Q: What surface of holo-[acyl-carrier-protein] synthase does this antibody Fv cover?

Target sequence: MIIGIGSDLCDIRRIEKSLERFGDRFTHKVFTETERTRSERKPDRASSYAKRFAAKEACSKALGTGLKRGVHLAGMGVVNLPSGQPTMALTGGALERLKAMVPEGMEPVIHLSLTDDHPYAQAFVIIEALPKR

Starting design: VH: EVQLQESGPSLVKPSQTLSLTCSVTGDSVTSEFWSWIRKFPGNKLEYMGYIEDDGSTTYHPSLKSRISITRDTSKNQYYLQLNSVTTEDTATYYCARGGNIYWGQGTSVTVSS VL: DIVLTQSPATLSVTPGDSVSLSCRASQSVGSSLHWYQQKSHESPRLLIKYASTRLSGIPSRFSGSGSGTDFTLSINSVETEDFGMYFCQQSRKMPLTFGGGTKLEIK

A model of the two together, with the target as the first chain:
Amino acid sequence: MIIGIGSDLCDIRRIEKSLERFGDRFTHKVFTETERTRSERKPDRASSYAKRFAAKEACSKALGTGLKRGVHLAGMGVVNLPSGQPTMALTGGALERLKAMVPEGMEPVIHLSLTDDHPYAQAFVIIEALPKR
Amino acid sequence: EVQLQESGPSLVKPSQTLSLTCSVTGDSVTSEFWSWIRKFPGNKLEYMGYIEDDGSTTYHPSLKSRISITRDTSKNQYYLQLNSVTTEDTATYYCARGGNIYWGQGTSVTVSS
Amino acid sequence: DIVLTQSPATLSVTPGDSVSLSCRASQSVGSSLHWYQQKSHESPRLLIKYASTRLSGIPSRFSGSGSGTDFTLSINSVETEDFGMYFCQQSRKMPLTFGGGTKLEIK
Repeated sequence: MIIGIGSDLCDIRRIEKSLERFGDRFTHKVFTETERTRSERKPDRASSYAKRFAAKEACSKALGTGLKRGVHLAGMGVVNLPSGQPTMALTGGALERLKAMVPEGMEPVIHLSLTDDHPYAQAFVIIEALPKR
Repeated sequence: EVQLQESGPSLVKPSQTLSLTCSVTGDSVTSEFWSWIRKFPGNKLEYMGYIEDDGSTTYHPSLKSRISITRDTSKNQYYLQLNSVTTEDTATYYCARGGNIYWGQGTSVTVSS
Repeated sequence: DIVLTQSPATLSVTPGDSVSLSCRASQSVGSSLHWYQQKSHESPRLLIKYASTRLSGIPSRFSGSGSGTDFTLSINSVETEDFGMYFCQQSRKMPLTFGGGTKLEIK
């Protein structure tokens, strides 16, 4: 059953500005090592960072908290499944919130979709609860 | 170590489709960004587009209506298809791996009657 | 499109000279400007990313500077292996664009 949904639209130019002004200080504060490694290899790294920023915002909305109650940007990381499909890996307060949302006897599954069409990046997050095996 | 090698025709007639293959060794085409870049006579370079590890593509806006970048994971290859070529598409075509650190040797393509 | 103008088009030098290659952008690219070298019959080689970050294995005689619209690639004490073409490329905005190149040749 669906227990959360969120979406976000991020202006890539805002991310470009943050990269120019703050560089590594911005990227290390907001993004995981996996996200930085992937984004720094992309030909236009700002679009990759913007999609991941949108994913974190969408995830915080799907958790129902926004960036409050221990839910921080760095605790919601985009990762890829073995198939190449993107999803979210949660840590810290974001993970605790996710566990609290899931009914007894169930486990969460996070679905993530990313796209960009300059100057915007977009993310959609759906959190689903499924019966444990 | 990663190696890339372009292959395909050296001569294509106007209005036909240019099809090029990039063969990859030392890495998987599903793990990175894979690009096509071309160099025109006179040393002008153009970034044509790329395919990501999830199969999504990004193209130069002026080429978007006639370009296709695809891959075959079983052969560890990725492809360029450029439709409706003209003499202005005469160039050396390069395949390149993410960050543009690993480039193929390039293949020269002439579009002529 | 962001136009990158490189100057000079050709630079003739003697080995041991120090040189500067210019790249000017038609609008700000922040620090999203990269430098490539291409020798005859070779593929392009990335030297400097993000204006000033030299890649591993690139000799320390190469350095990059600048931000916004004005960028410089400096080669301190040119060696015979450095002759060839040099291109700048911006990654701030699609389409990704290259400069017209500077040819570094022996005098």

A: It covers a highly charged patch centred on the K42–P43–D44 loop and the flanking helical residues R38, R41, R45 and K51. The light chain also reaches E16 and E20 on another helix, and H118 in a loop. Binder residues carry H: or L: for the heavy or light chain, target residues have no prefix, and numbering is sequential along each chain. All structures and outcomes here are computed, and none has experimental support.

Q: The first round is L:R92N. What does it do?

A: L:R92, in CDR-L3, forms salt bridges with E16 and E20. Replacing it is predicted to be neutral. Asparagine only grazes E16, which suggests that those charge pairs contribute little. The starting design stays as the reference, the best so far, on which each round builds.

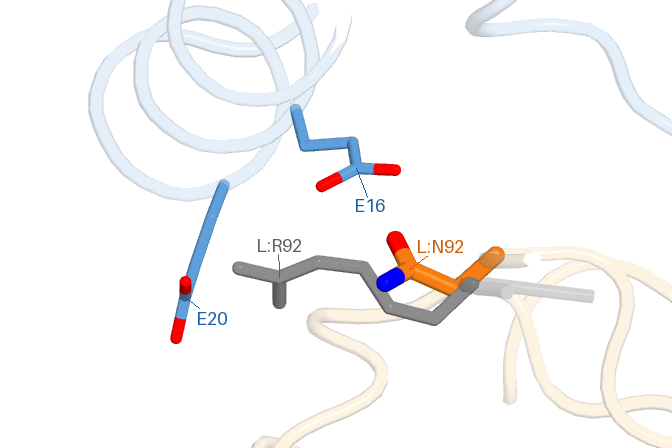
L:R92N near E16 and E20, with the old side chain gray, the new one orange and target residues blue. Dashes in these pictures mark polar contacts in a single prediction; the text goes by what most predictions agree on, which may be fewer bonds.

Q: What about H:E52R/L:S28F/L:S91N?

A: H:E52, in CDR-H2, pairs with K42 and K51, L:S28 has no steady contact, and L:S91 brushes P43 and D44. The set is predicted to be damaging and is dropped. No reliable binding pose emerges. An arginine facing lysines is a plausible cause, but the mutations cannot be separated.

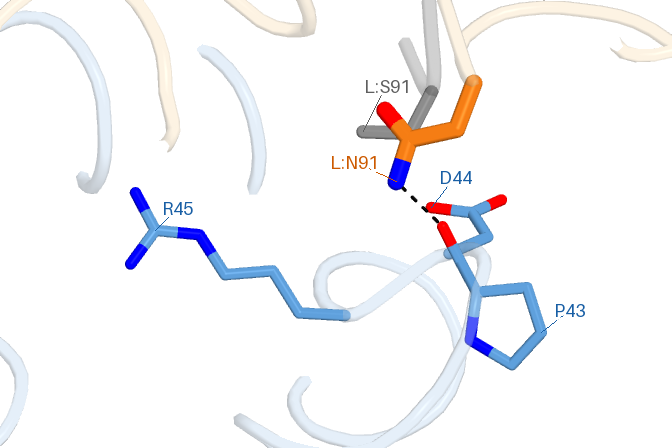
L:S91N with P43, D44 and R45.

Q: And L:K93F?

A: L:K93, in CDR-L3, rests against H118. Phenylalanine is predicted to be tolerated, without gain, so lysine stays. The ring also lies against H118, apparently an even trade, while H:Y50 loses its hydrogen bond to D44.

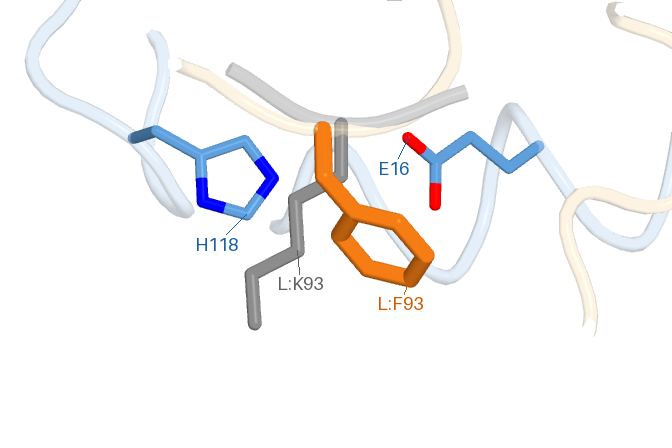
L:K93F with E16 and H118.

Q: How does H:S35L fare?

A: H:S35, in CDR-H1, hardly reaches P43. The mutation is predicted to be beneficial and enters the reference. Leucine meets the proline ring, probably adding nonpolar contact where serine was too short.

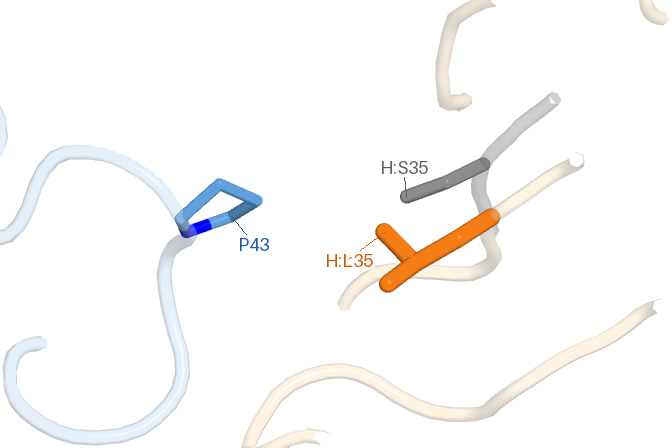
H:S35L beside P43.

Q: What happens with H:G99W?

A: H:G99, in CDR-H3, makes a backbone-to-backbone hydrogen bond with R41. Tryptophan is predicted to be deleterious, and glycine stays. The variant has no dependable pose, perhaps because so large a ring cannot fit where the backbones meet.

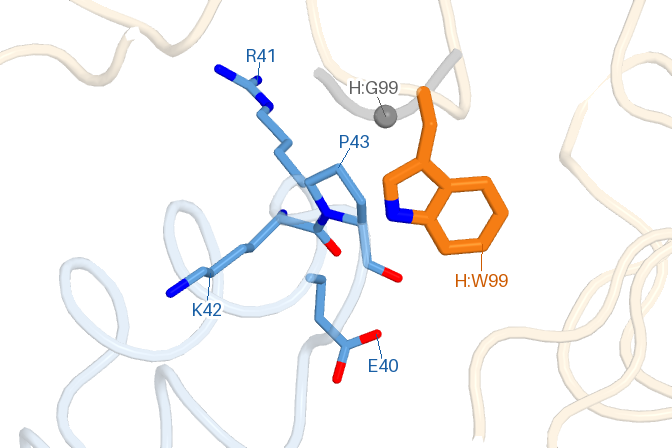
H:G99W laid onto the earlier pose, with E40, R41, K42 and P43.

Q: And H:F33S?

A: H:F33, in CDR-H1, lies against R38, R41, K42 and P43. The swap is predicted to be advantageous and is kept. Serine retains only the P43 contact. H:D53 gains a salt bridge to K42 and H:T30 reaches S83, although H:L35 slips off P43, H:Y50 off K42, and H:E52 loses a pairing with R38. Removing the ring may let the charged neighbours settle more comfortably.

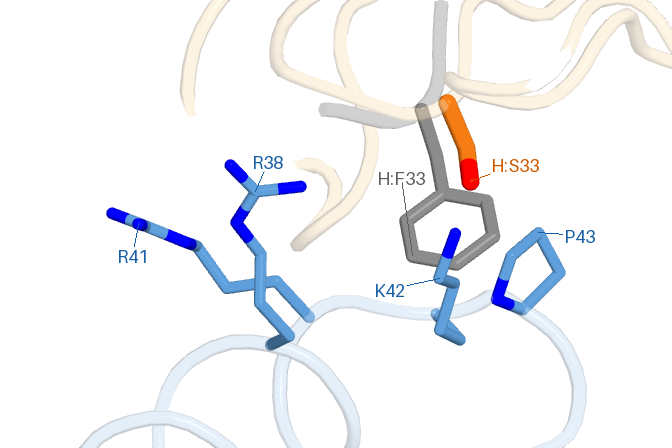
H:F33S with R38, R41, K42 and P43.

Q: What comes of H:E32D/H:L35F/H:D53G?

A: H:E32 pairs with R41, H:L35 now just skims P43, and H:D53 pairs with R38 and K42. This combination is predicted to be damaging and is discarded. H:D32 keeps the R41 salt bridge and H:F35 contacts P43, but glycine cannot pair with R38 or K42. The H:E52–K51 and L:R92–E20 bridges also go. Weaker charge matching may be responsible, though no mutation is isolated.

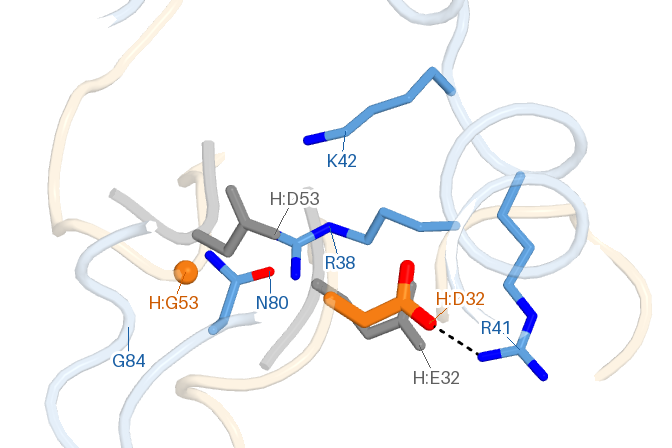
H:D53G and H:E32D with R38, R41, K42, N80 and G84.

Q: How about L:Y50V/L:S91A/L:R92T?

A: L:Y50, in CDR-L2, leans on R45, L:S91 lightly touches P43 and D44, and L:R92 pairs with E16 and E20. Together the mutations are predicted to be deleterious, so the reference stands. Valine still meets R45, alanine grazes P43 through R45, and threonine touches E16 without the salt bridges. These contacts do not single out a cause.

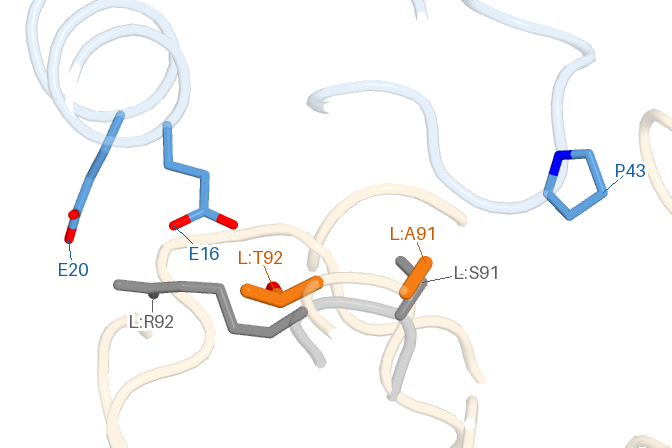
L:R92T and L:S91A with E16, E20 and P43.

Q: And L:R92T alone?

A: It removes the same arginine from E16 and E20, and is predicted to be neutral, leaving the reference unchanged. Threonine makes only a glancing contact with E16, so the charge again looks dispensable. The previous loss probably involves L:Y50V, L:S91A or the combination.

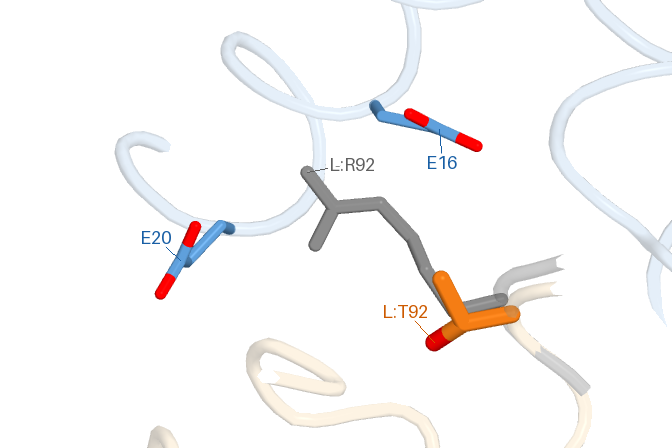
L:R92T with E16 and E20.

Q: What does H:G99D/L:K93E do?

A: H:G99 bonds to the R41 backbone, and L:K93 has no steady contact in this reference. The pair is predicted to be beneficial, and both are carried forward. H:D99 keeps the backbone bond and also nestles against R41, L:E93 meets H118, and H:L35 returns to P43. A small acid may suit this basic spot where tryptophan does not, but either mutation could supply the gain.

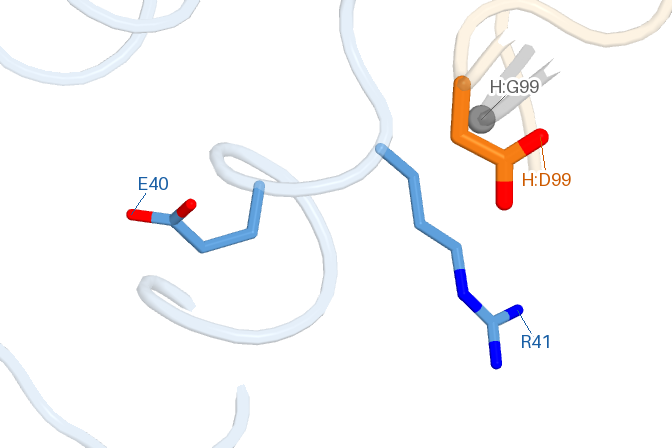
H:G99D with E40 and R41.

Q: And H:E32N/L:G30Y/L:R92T?

A: H:E32 and L:R92 hold their salt bridges to R41 and to E16 and E20, while L:G30, in CDR-L1, scarcely reaches E20. The set is predicted to be advantageous and becomes the reference. L:Y30 lies along R13, E16, K17 and E20, and H:N32 stays against R41. Hydrogen bonds form from L:T92 and L:S32 to E16, H:Y50 to D44, and L:S91 to the P43 backbone, while H:T30 leaves P82 and S83. Tyrosine covering the helix is a likely contributor, though it is not tested alone.

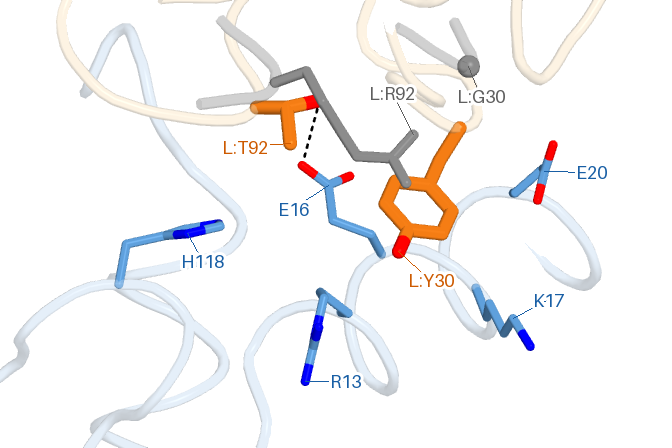
L:R92T and L:G30Y with R13, E16, K17, E20 and H118.

Q: What about H:S33D/L:Y30I/L:S32K?

A: H:S33 now brushes R41 and K42, L:Y30 spans the helix, and L:S32 hydrogen-bonds to E16. The result is predicted to be strongly deleterious, and nothing is kept. H:D33 pairs with K42 and L:K32 with E16 and D44, but isoleucine reaches only E20. The hydrogen bonds to D44 and P43 disappear, and H:E52 comes near the like-charged D116. New salt bridges apparently cannot offset these changes.

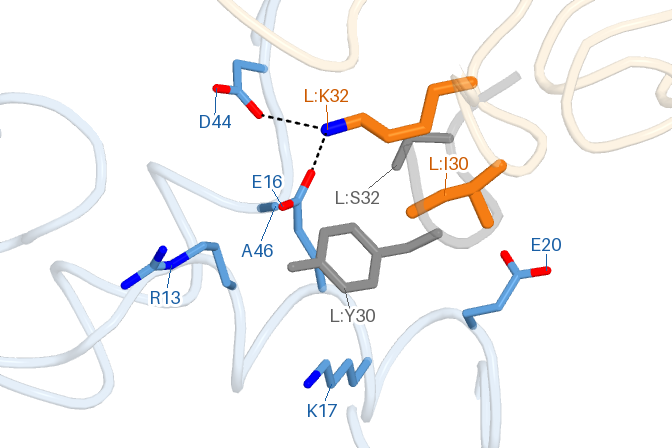
L:Y30I and L:S32K with R13, E16, K17, E20, D44 and A46.

Q: How does H:N32D/H:E52Q/L:Y30R turn out?

A: H:N32 rests on R41, H:E52 pairs with K42, and L:Y30 covers R13 through E20. The trio is predicted to be damaging and is set aside. H:D32 pairs with R41, H:Q52 hydrogen-bonds to K42 and K51, and L:R30 bridges to E16 alone. L:S91 and L:L96 let go of P43, and L:T92 of E16. Reduced helix coverage or the lost charge at H:52 could explain it.

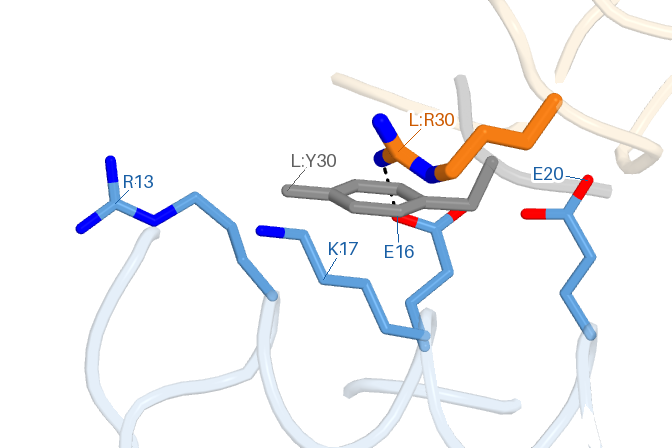
L:Y30R with R13, E16, K17 and E20.

Q: And H:Y50R/H:D54S/L:Y50F?

A: H:Y50 sits against P43 and hydrogen-bonds to D44, H:D54 skims N80 and G84, and L:Y50 leans on R45. These mutations are predicted to be severely damaging and are not adopted. The binder takes a different pose, with H:R50 at S83 through Q85, L:F50 at V79 through L81, and H:S54 without steady contact. Trading a tyrosine on the central loop for a positive charge near K42 may be what dislodges it.

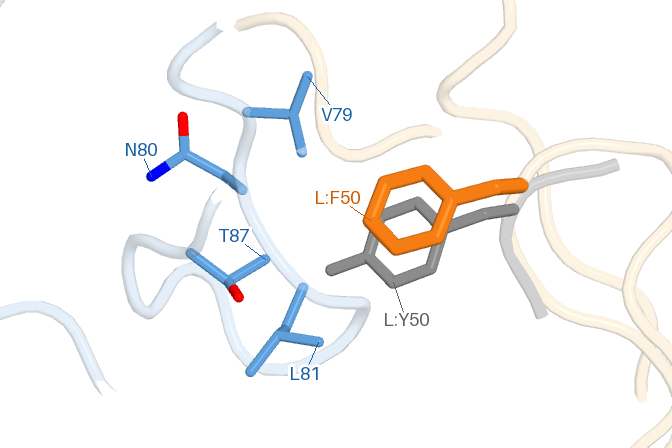
L:Y50F with V79, N80, L81 and T87, the old binder laid onto the new pose.

Q: What follows from L:Y30F/L:Y50M?

A: L:Y30 contacts R13, E16, K17 and E20, and L:Y50 contacts R45. The pair is predicted to be strongly deleterious, so both tyrosines remain. Phenylalanine loses only E20, and methionine still meets R45. The hydroxyls may matter on this polar surface, but the contacts do not explain so large a drop.

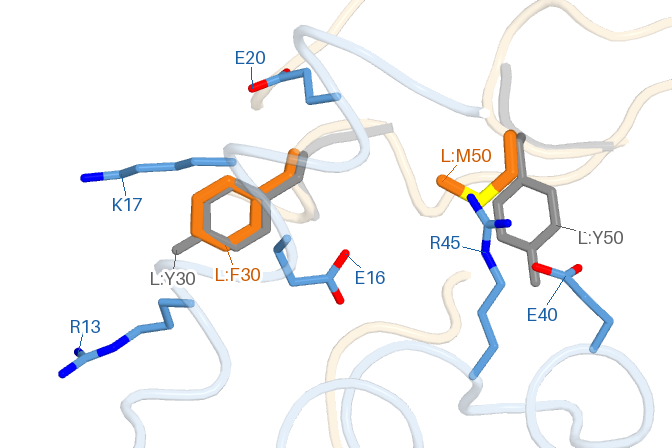
L:Y30F and L:Y50M with R13, E16, K17, E20, E40 and R45.

Q: And H:S31D/L:S31T?

A: H:S31 makes a backbone hydrogen bond to R41, and L:S31 touches E20. The changes are predicted to be tolerated, with no advantage, and the reference holds. Aspartate gives up that bond and merely grazes R38, while threonine keeps the E20 contact. Neither seems to add anything useful.

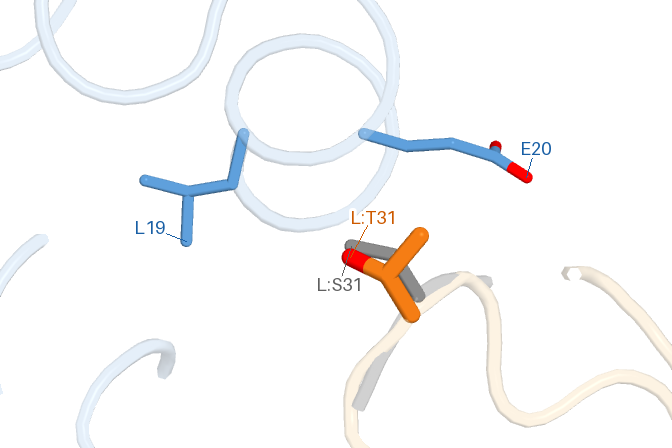
L:S31T with L19 and E20.

Q: What about H:D53E/L:S31T/L:Y50D?

A: H:D53 pairs with R38, L:S31 touches E20, and L:Y50 leans on R45. The set is predicted to be beneficial and is kept. The longer H:E53 reaches K42 as well as R38, L:T31 stays on E20, and L:D50 forms a salt bridge with R45 despite lying near E40. L:K49 pairs with E40 and H:S33 hydrogen-bonds to K42, while L:S91 loses its bond to P43. Better charge matching is the likely reason, with the credit shared among the mutations.

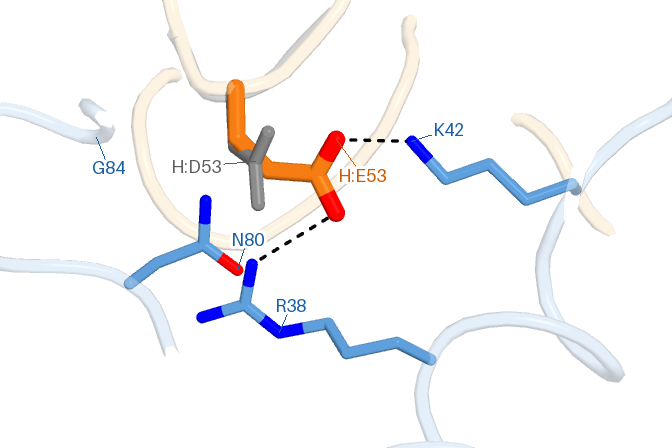
H:D53E with R38, K42, N80 and G84, the old binder laid onto the new pose.

Q: Which design is best overall?

A: This last one, whose modelled interface is confident and far better than the starting one. It carries H:E32N/H:F33S/H:S35L/H:D53E/H:G99D and L:G30Y/L:S31T/L:Y50D/L:R92T/L:K93E.

Final design: VH: EVQLQESGPSLVKPSQTLSLTCSVTGDSVTSNSWLWIRKFPGNKLEYMGYIEEDGSTTYHPSLKSRISITRDTSKNQYYLQLNSVTTEDTATYYCARGDNIYWGQGTSVTVSS VL: DIVLTQSPATLSVTPGDSVSLSCRASQSVYTSLHWYQQKSHESPRLLIKDASTRLSGIPSRFSGSGSGTDFTLSINSVETEDFGMYFCQQSTEMPLTFGGGTKLEIK

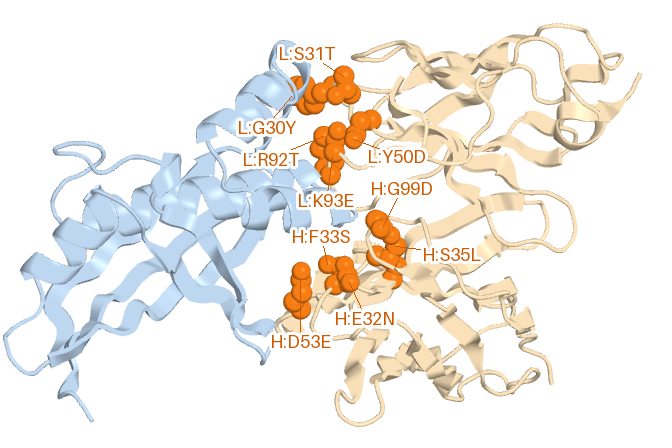
The final complex, with the target pale blue, the binder pale orange and side chains that differ from the start as orange spheres.

Q: What does this target want from a binder?

A: The predictions favor nonpolar contact around P43, from H:L35, H:Y47, H:Y50 and L:L96, with acids facing the surrounding basic residues: H:E52 and H:E53 toward R38, K42 and K51, H:D99 beside R41, and L:D50 at R45. They prefer serine to phenylalanine at H:33. On the neighbouring helix they favor tyrosine at L:30, with small hydroxyl side chains at L:32 and L:92 bonding to E16.

They disfavor tryptophan at H:99 and, on evidence from combined mutations only, arginine at H:50 or H:52, loss of the acid at H:53, replacement of L:Y30, and purely nonpolar residues at L:50. Salt bridges are no guarantee of a predicted gain, and those to E16 and E20 appear dispensable.